Target, a Myb-like domain-containing protein from flowering plants (Mesangiospermae): MSSSQSQGSTGTWTAKQNKAFEKALAVYDMDTPDRWSNIAKAVGGNKTAEEVKRHYDILVHDILFIESGGVPFPNYKDH

Starting nanobody, numbered sequentially rather than by an antibody scheme: QVQLVESGGGLVQAGGSLRLSCAASGNISSINIMGWYRQTPGSQRELVATILLFKYGPAGNTNYVDSVKGRFTISGDNAKNTVYLQMSSLKPEDTAVYYCNLVGLSVPGRPREYYWGQGTQVTVSS

This is the structural model for those sequences.
């Protein structure tokens, strides 16, 4: 019934899955009913709507962090 | 491994224009933020502009520091893995080394990756 042995694969995304995710984001916008279910179907690999939404939320958080100046700068001075 | 190469810097008179380019090569993340930072001697690097890039879609949001809004435009060419900074109405205070930056955005199980170019000099004479 439950399959917990694949938790690592549910947390990882292949290049093919990321490609599908990016394409699906452009097709299924904020106004699309069942946006996350449709994106999950496009991504495949048993990704759920909840996993897709979580992936998106992490991405948004990352974007906001970087845009607020979260980029570390190289050290230009050293002893 | 990602490598960034800036070009397009040089000497220009105040009021003039320059277009900087940054070409990215290597194993580039499918979702990333590229940007331009600048630095004068004795100061920290400051953000100039960023753009959200999707390998398989149109570019996303752009972001600018207030001092360049209306004068600088960042754009991306997804097919060439290249970003541009169109600088117009240049002022002497825009004189700096301009650095390209790429941030490969994090996903579950993969941390953020940061890459910097070597910089290109922009000098605006009065």
């Amino acid at each position: 019934m439950s399959s917990s042995q694949s938790q690592g694969s549910t947390g990882t995304w292949t290049a093919k899955q990321n490609k599908a995710f990016e394409k699906a984001l452009a097709v299924y916008d904020m106004d699309t009913p069942d946006r996350w279910s449709n994106i999950a179907k496009a991504v495949g690999g048993n990704k759920t709507a909840e996993e897709v939404k979580r992936h998106y939320d992490i991405l948004v958080h990352d974007i906001l962090f970087i845009e607020s100046g979260g980029v570390p700068f190289p050290n230009y001075k050293d002893h | 491994q990602v490598q960034l190469v800036e070009s397009g810097g040089g000497l220009v008179q105040a009021g003039g224009s320059l277009r900087l380019s940054c070409a990215a090569s290597g194993n580039i993340s499918s979702i990333n933020i590229m940007g331009w930072y600048r630095q004068t001697p004795g100061s920290q690097r400051e953000l100039v502009a960023t753009i959200l890039l999707f390998k398989y879609g149109p570019a996303g949001n752009t972001n600018y520091v207030d001092s360049v809004k209306g004068r600088f435009t960042i754009s991306g060419d997804n097919a060439k893995n290249t970003v541009y900074l169109q600088m117009s109405s240049l002022k002497p205070e825009d004189t700096a080394v301009y650095y390209c930056n790429l941030v490969g955005l994090s996903v579950p199980g993969r941390p953020r990756e940061y890459y910097w170019g070597q910089g290109t000099q922009v000098t605006v004479s009065s």

The site spans two helical stretches of the target and a following loop. The binder's CDR1 and CDR2 gather around target Glu22, CDR1 and CDR3 cover the hydrophobic Leu59, Ile63 and Ile66, and CDR3 and the framework meet the loop from Val71 to Pro74. All structures are computed, and every verdict on binding comes from a prediction, not a measurement. Replacements are always in the binder.

## Variant 1

My guess from the prediction is that tyrosine in place of Arg110, in CDR3, leaves binding about unchanged. Neither side chain keeps a steady hold on the target. The neighbouring Gly109 gains a backbone hydrogen bond to target Asp62, to no evident benefit, and the starting design stays.

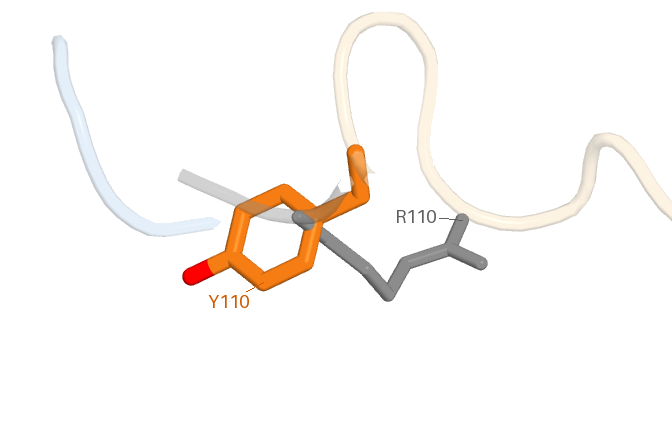
Tyrosine in place of Arg110, with the old side chain gray and the new one orange; target residues, blue in these close-ups, are too distant to appear. Only one of the repeated predictions is pictured each time, with dashes for its possible hydrogen bonds; a bond that most other predictions lack is treated as absent in the text.

## Variant 2

Relative to the starting design, a variant with isoleucine in place of Tyr56 (CDR2), threonine in place of Ser106 and glutamate in place of Tyr114 (both CDR3) is predicted to bind far worse. It has no reliable pose. Tyr56 lay against target Lys19, Glu22 and Lys23, and Tyr114 against Val71 and Pro72, so losing either ring could be costly.

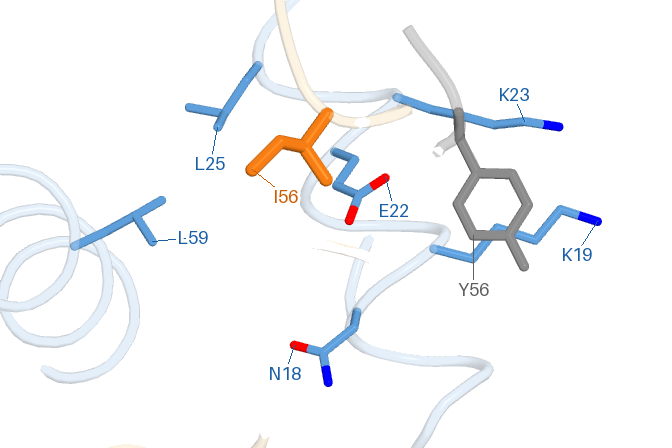
Isoleucine in place of Tyr56, laid onto the earlier pose, near target Lys19, Glu22 and Lys23.

## Variant 3

Arginine in place of Ile33 (CDR1), with glycine in place of Ser106 and serine in place of Gly109 (CDR3), leaves the predicted hold on the target looser. The binder cannot be placed with confidence. Ile33 rested on target Ile63 and Ile66, a greasy surface that plausibly suits a charge poorly.

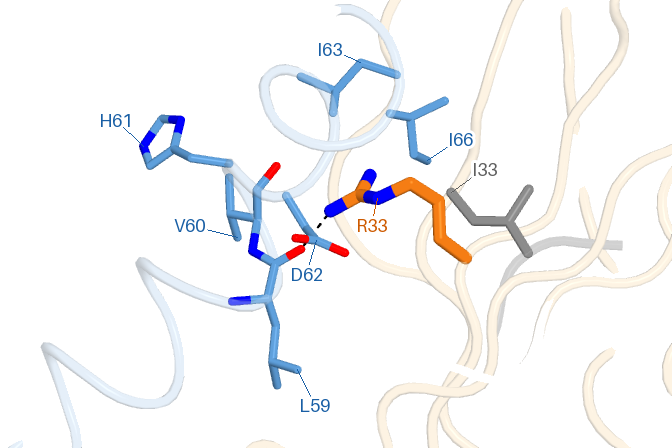
Arginine in place of Ile33, near target Asp62, Ile63 and Ile66.

## Variant 4

With glycine in place of Ser106 alone, the binder is predicted to rank alongside the starting design, which stays. The serine only grazed target Asp62, and the glycine grazes Asn18. This points suspicion in variant 3 toward its other replacements.

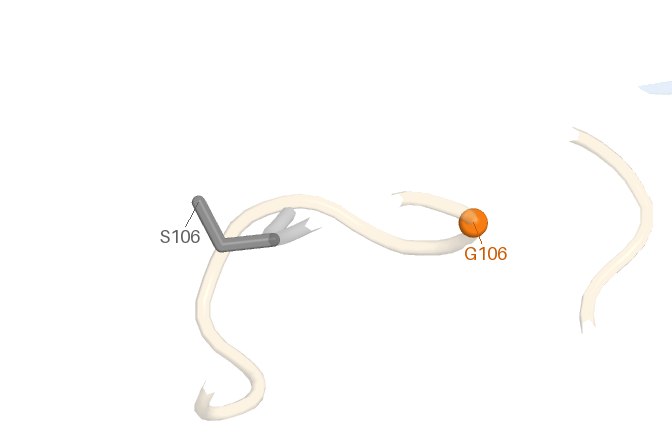
Glycine in place of Ser106, with the old binder laid onto the new pose and no target residue close enough to draw.

## Variant 5

I expect that asparagine in place of Ser30 (CDR1), with methionine in place of Leu105 and asparagine in place of Ser106 (CDR3), weakens binding. Ser30 hydrogen-bonded to target Glu22, and Leu105 covered Leu59 and Ile63. Either contact may suffer, but no dependable pose emerges to show which.

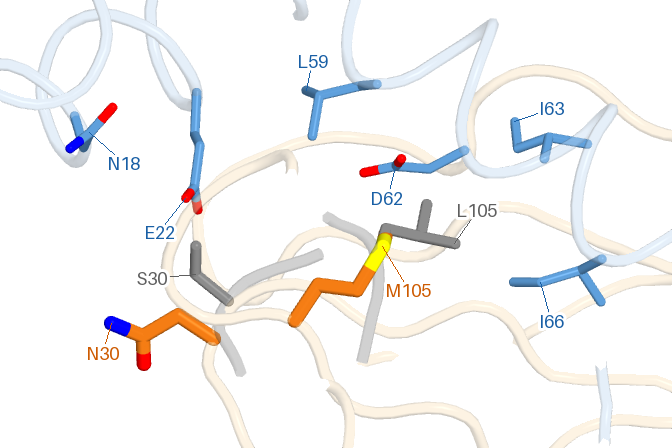
Methionine in place of Leu105 and asparagine in place of Ser30, near target Glu22, Leu59 and Ile63.

## Variant 6

Relative to the starting design, a variant with asparagine in place of Leu53, in CDR2, is predicted to bind better. Neither residue steadily touches the target, so the effect is presumably indirect. Elsewhere, binder Leu47 meets target Gly69, binder Asn63 hydrogen-bonds to the backbone of target Glu67, and binder Pro108 reaches target Leu59 as Ile31 leaves it. This becomes the best design so far.

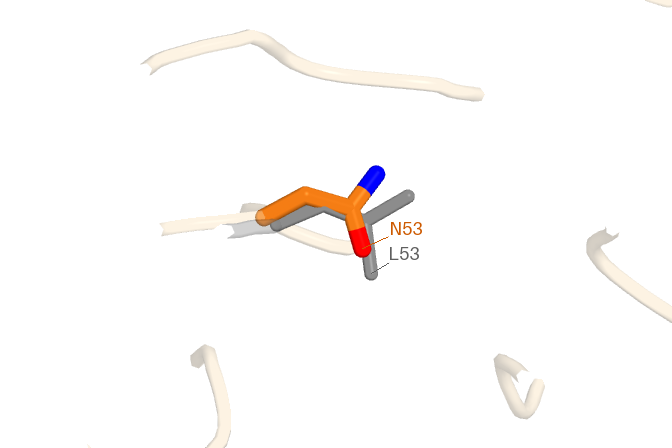
Asparagine in place of Leu53, with the old binder laid onto the new pose and no target residue within drawing range.

## Variant 7

Valine in place of Ile33, aspartate in place of Gly57 (CDR2) and asparagine in place of Tyr114 leave the modelled hold far looser than in the best design so far. The shorter valine keeps target Ile66 but loses Ile63, and the aspartate finds no steady partner. Asn114 trades packing on target Val71 and Pro72 for a hydrogen bond to the Pro72 backbone. Reduced hydrophobic cover may explain the loss.

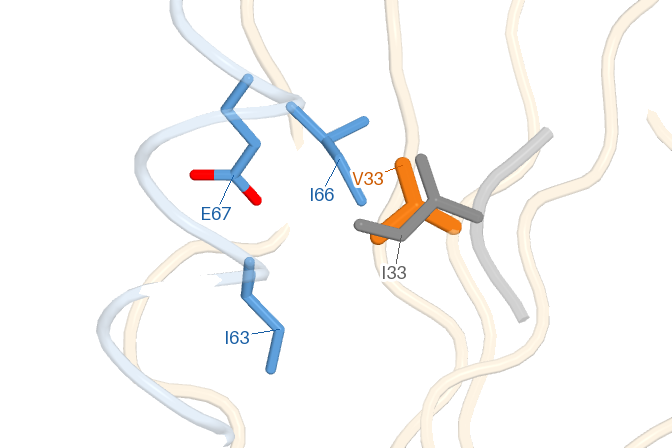
Valine in place of Ile33, beside target Ile63, Ile66 and Glu67.

## Variant 8

With serine in place of Gly104, glycine in place of Ser106 and tyrosine in place of Arg110, all in CDR3, the binder is expected to rank above the best design so far. The backbone of Gly106 now hydrogen-bonds to target Asn18, which the serine only brushed, and binder Val107 settles against the same residue. Tyr110 hydrogen-bonds to the backbone of target Trp13, while Ser104, like the glycine before it, has no steady contact.

The replacements at 106 and 110 each looked neutral in the starting design, and Ser104 is never tested alone, so the credit cannot be divided. All are carried forward with Asn53 as the best design so far.

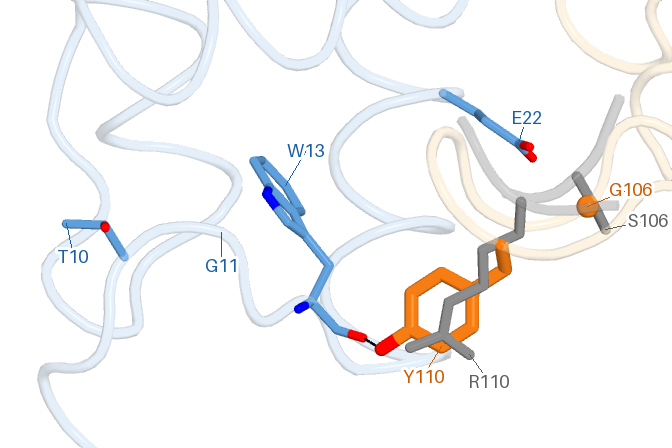
Glycine in place of Ser106 and tyrosine in place of Arg110, near target Gly11, Trp13 and Glu22.

## Variant 9

My guess from the prediction is that arginine in place of Ile33, valine in place of Asn53 and leucine in place of Gly106 greatly weaken binding. No trustworthy pose results. A charge again replaces the residue covering target Ile63 and Ile66, and leucine may disturb the backbone bond to Asn18.

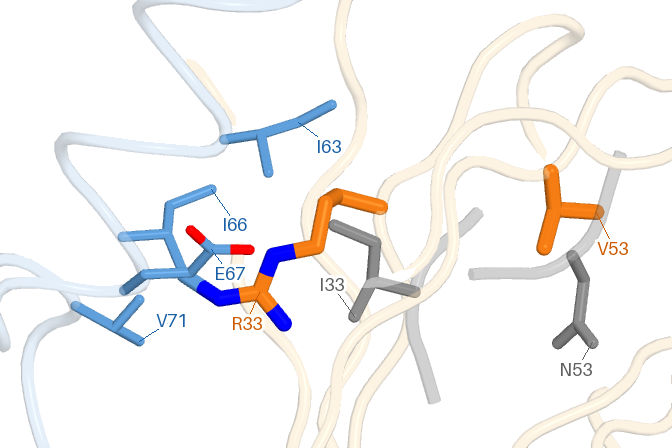
Arginine in place of Ile33 and valine in place of Asn53, near target Ile63, Ile66 and Glu67.

## Variant 10

Relative to the best design so far, a variant with tyrosine in place of Ile31 (CDR1), leucine in place of Phe54 (CDR2) and valine in place of Pro108 (CDR3) is expected to bind far worse. Tyr31 and Val108 both lose target Leu59, and Leu54 gives up the ring's contacts with Glu22 and Ala26. Binder Ser30 also loses its bond to Glu22, so the damage seems spread over both helices.

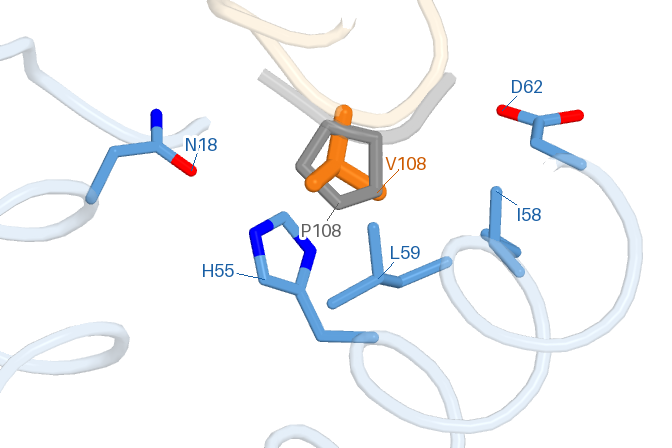
Valine in place of Pro108, near target His55, Ile58 and Leu59.

## Variant 11

Alanine in place of Ser30, with aspartate in place of both Asn101 and Gly109 in CDR3, leaves the predicted hold far looser. The pose is too uncertain to read. Alanine lacks the hydroxyl that bonded to target Glu22, and Gly109 lay near Asp62, which could repel an added acid.

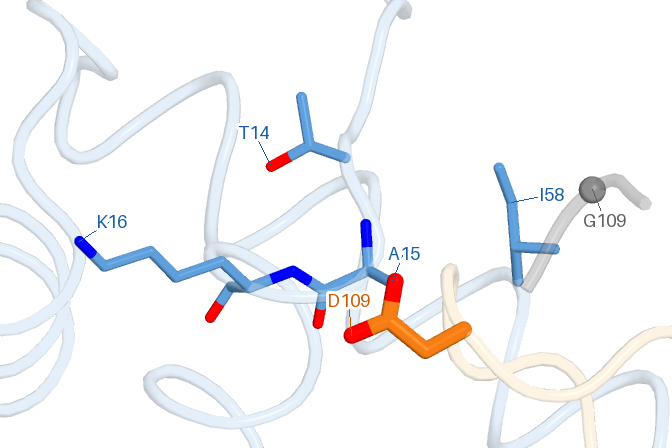
Aspartate in place of Gly109, laid onto the earlier pose, near target Ala15, Lys16 and Ile58.

## Variant 12

With tyrosine in place of Ser30 alone, the binder is predicted to rank far below the best design so far. The ring lies against target Ala15, and the hydrogen bond to Glu22 is gone. CDR2 gains contacts, but CDR3 loses packing on target Asn18, Leu59 and Ile63, suggesting that the added bulk unseats it.

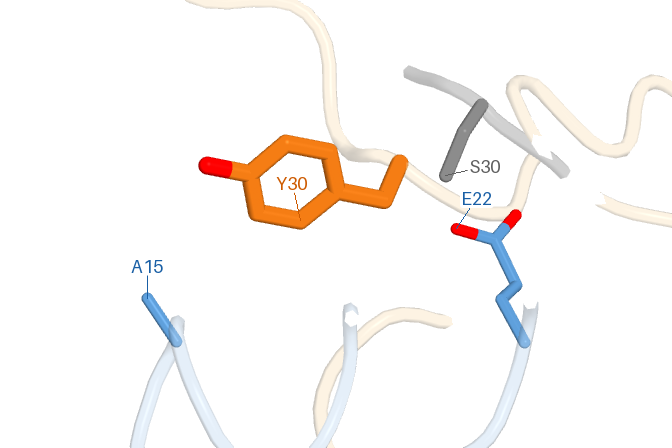
Tyrosine in place of Ser30, with target Ala15 and Glu22.

## Variant 13

I expect that methionine in place of Ile33, with phenylalanine in place of Leu52 and arginine in place of Phe54 (CDR2), greatly weakens binding. Ile33 and Leu52 both sat on target Ile63, and Phe54 on Glu22 and Ala26. Reshaping them together may spoil the fit, though the prediction offers no firm pose to check.

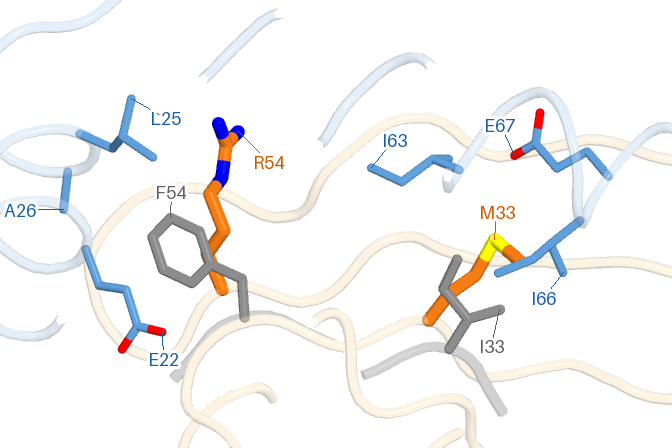
Methionine in place of Ile33 and arginine in place of Phe54, near target Glu22, Ala26, Ile63 and Ile66.

## Variant 14

Relative to the best design so far, a variant with glycine in place of Ser30 is predicted to bind worse. The glycine only skims target Glu22, and the bond from binder Gly106 to target Asn18 also disappears. Since glycine adds no bulk, the serine's hydroxyl seems to matter in itself.

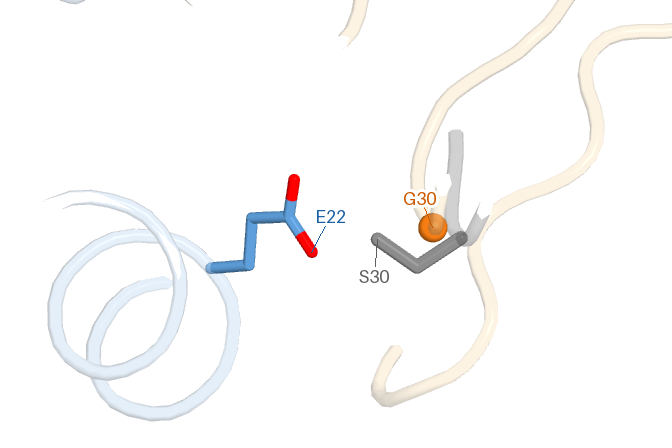
Glycine in place of Ser30, beside target Glu22.

## Variant 15

Arginine in place of Ser30, proline in place of Val103 (CDR3) and phenylalanine in place of Tyr114 leave the computed hold far looser, with no credible pose. Arginine could in principle pair with target Glu22 but may be too large here, and proline may distort the strand where Val103 met target Ile66. The mild change at 114 cannot be judged separately.

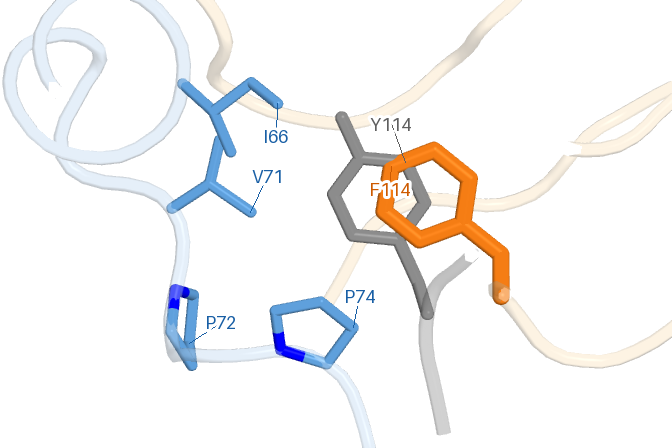
Phenylalanine in place of Tyr114, near target Val71, Pro72 and Pro74.

## Variant 16

With alanine in place of Tyr114 alone, the binder is expected to rank far below the best design so far. Alanine keeps target Pro72 but loses Val71, and the pose shifts. Framework Tyr37 and Arg45 come away from target Phe73, and Arg45 from Pro74 too. The ring apparently helps seat the framework against this loop.

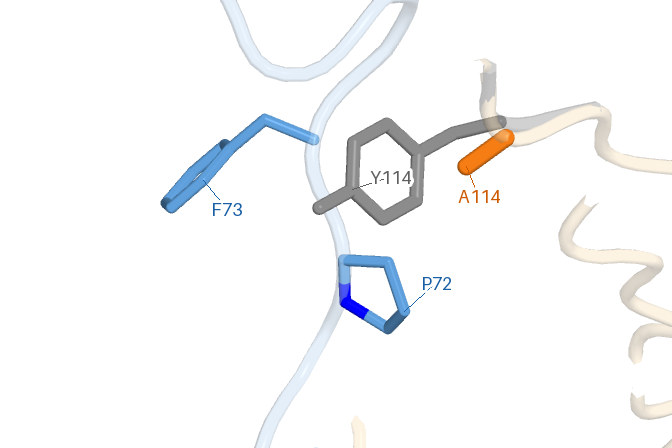
Alanine in place of Tyr114, with the old binder laid onto the new pose, near target Pro72 and Phe73.

## Variant 17

My guess from the prediction is that leucine in place of Gly109 weakens binding. The glycine lightly touched target Ile58 and Asp62, whereas the leucine only brushes Gly11. Binder Phe54 gains packing, but Leu105 leaves target Ile63, and Gly106 and Val107 lose their hold on Asn18. The CDR3 turn may depend on glycine's small size or flexibility.

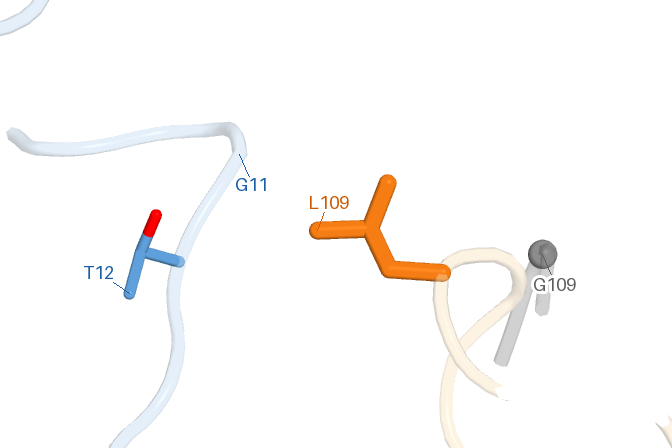
Leucine in place of Gly109, with the old binder laid onto the new pose, near target Gly11 and Thr12.

## Variant 18

Relative to the best design so far, a variant with asparagine in place of Thr50, lysine in place of Tyr56 and methionine in place of Gly57, all in CDR2, is predicted to bind far worse. Asn50 hydrogen-bonds to the backbone of target Ile66 and Glu67, Lys56 forms a salt bridge with target Asp29, and Met57 lies against the target's Tyr56, Leu59 and Ile63. These gains apparently fail to offset the losses: binder positions 54 and 56 leave target Glu22, and Arg112 comes off Phe65 and Ile66.

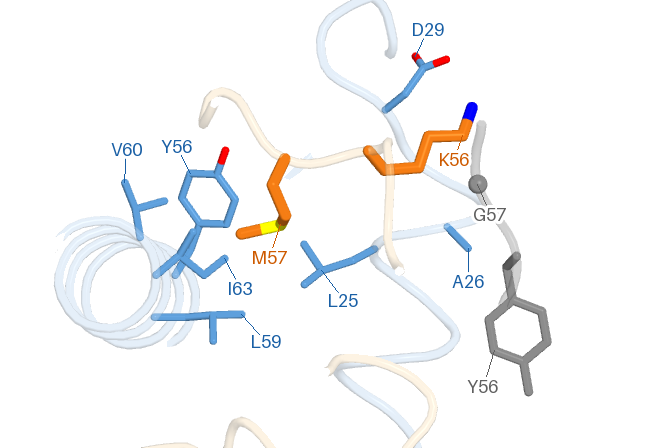
Lysine in place of Tyr56 and methionine in place of Gly57, with the old binder laid onto the new pose, near target Asp29, Leu59 and Ile63.

## The design and its site

The best design overall is variant 8, carrying Asn53, Ser104, Gly106 and Tyr110: QVQLVESGGGLVQAGGSLRLSCAASGNISSINIMGWYRQTPGSQRELVATILNFKYGPAGNTNYVDSVKGRFTISGDNAKNTVYLQMSSLKPEDTAVYYCNLVSLGVPGYPREYYWGQGTQVTVSS

It is predicted to bind far better than the start, although its modelled interface is only moderately certain.

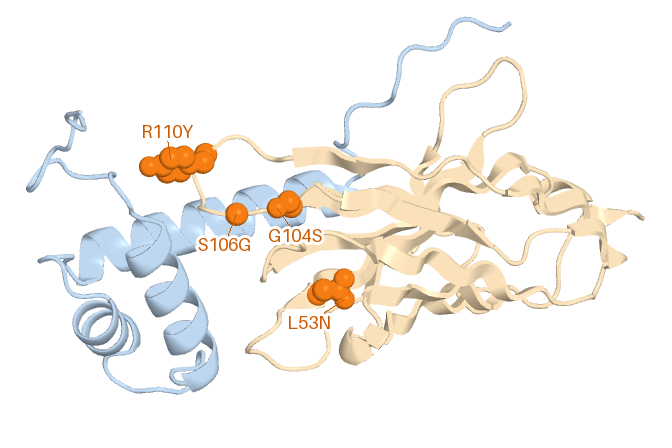
The whole final complex, with the target pale blue, the binder pale orange and side chains that differ from the start as orange spheres.

The predictions favor a small hydrogen-bond donor, serine, at binder position 30 facing target Glu22, and an aromatic ring at 114 against target Val71 and Pro72, alongside framework Tyr37, Arg45 and Trp116. Single replacements support the roles of 30 and 114, as well as asparagine at 53 and glycine at 109.

Less directly, they favor keeping binder Ile31, Ile33, Leu52, Val103, Leu105 and Pro108 as hydrophobic cover for target Leu59, Ile63 and Ile66, and the rings of Phe54 and Tyr56 beside target Glu22. Binder Arg112 pairs with target Asp62, though it is never varied. Ser104, Gly106 and Tyr110 are favored as a set, with CDR3 reaching target Asn18 and Trp13.

The predictions argue against bulk at 30 or 109, against losing the ring at 114 and, more tentatively, against a charge at 33. They also disfavor new contacts that come at the expense of the grip on target Glu22 and the hydrophobic patch around Ile63.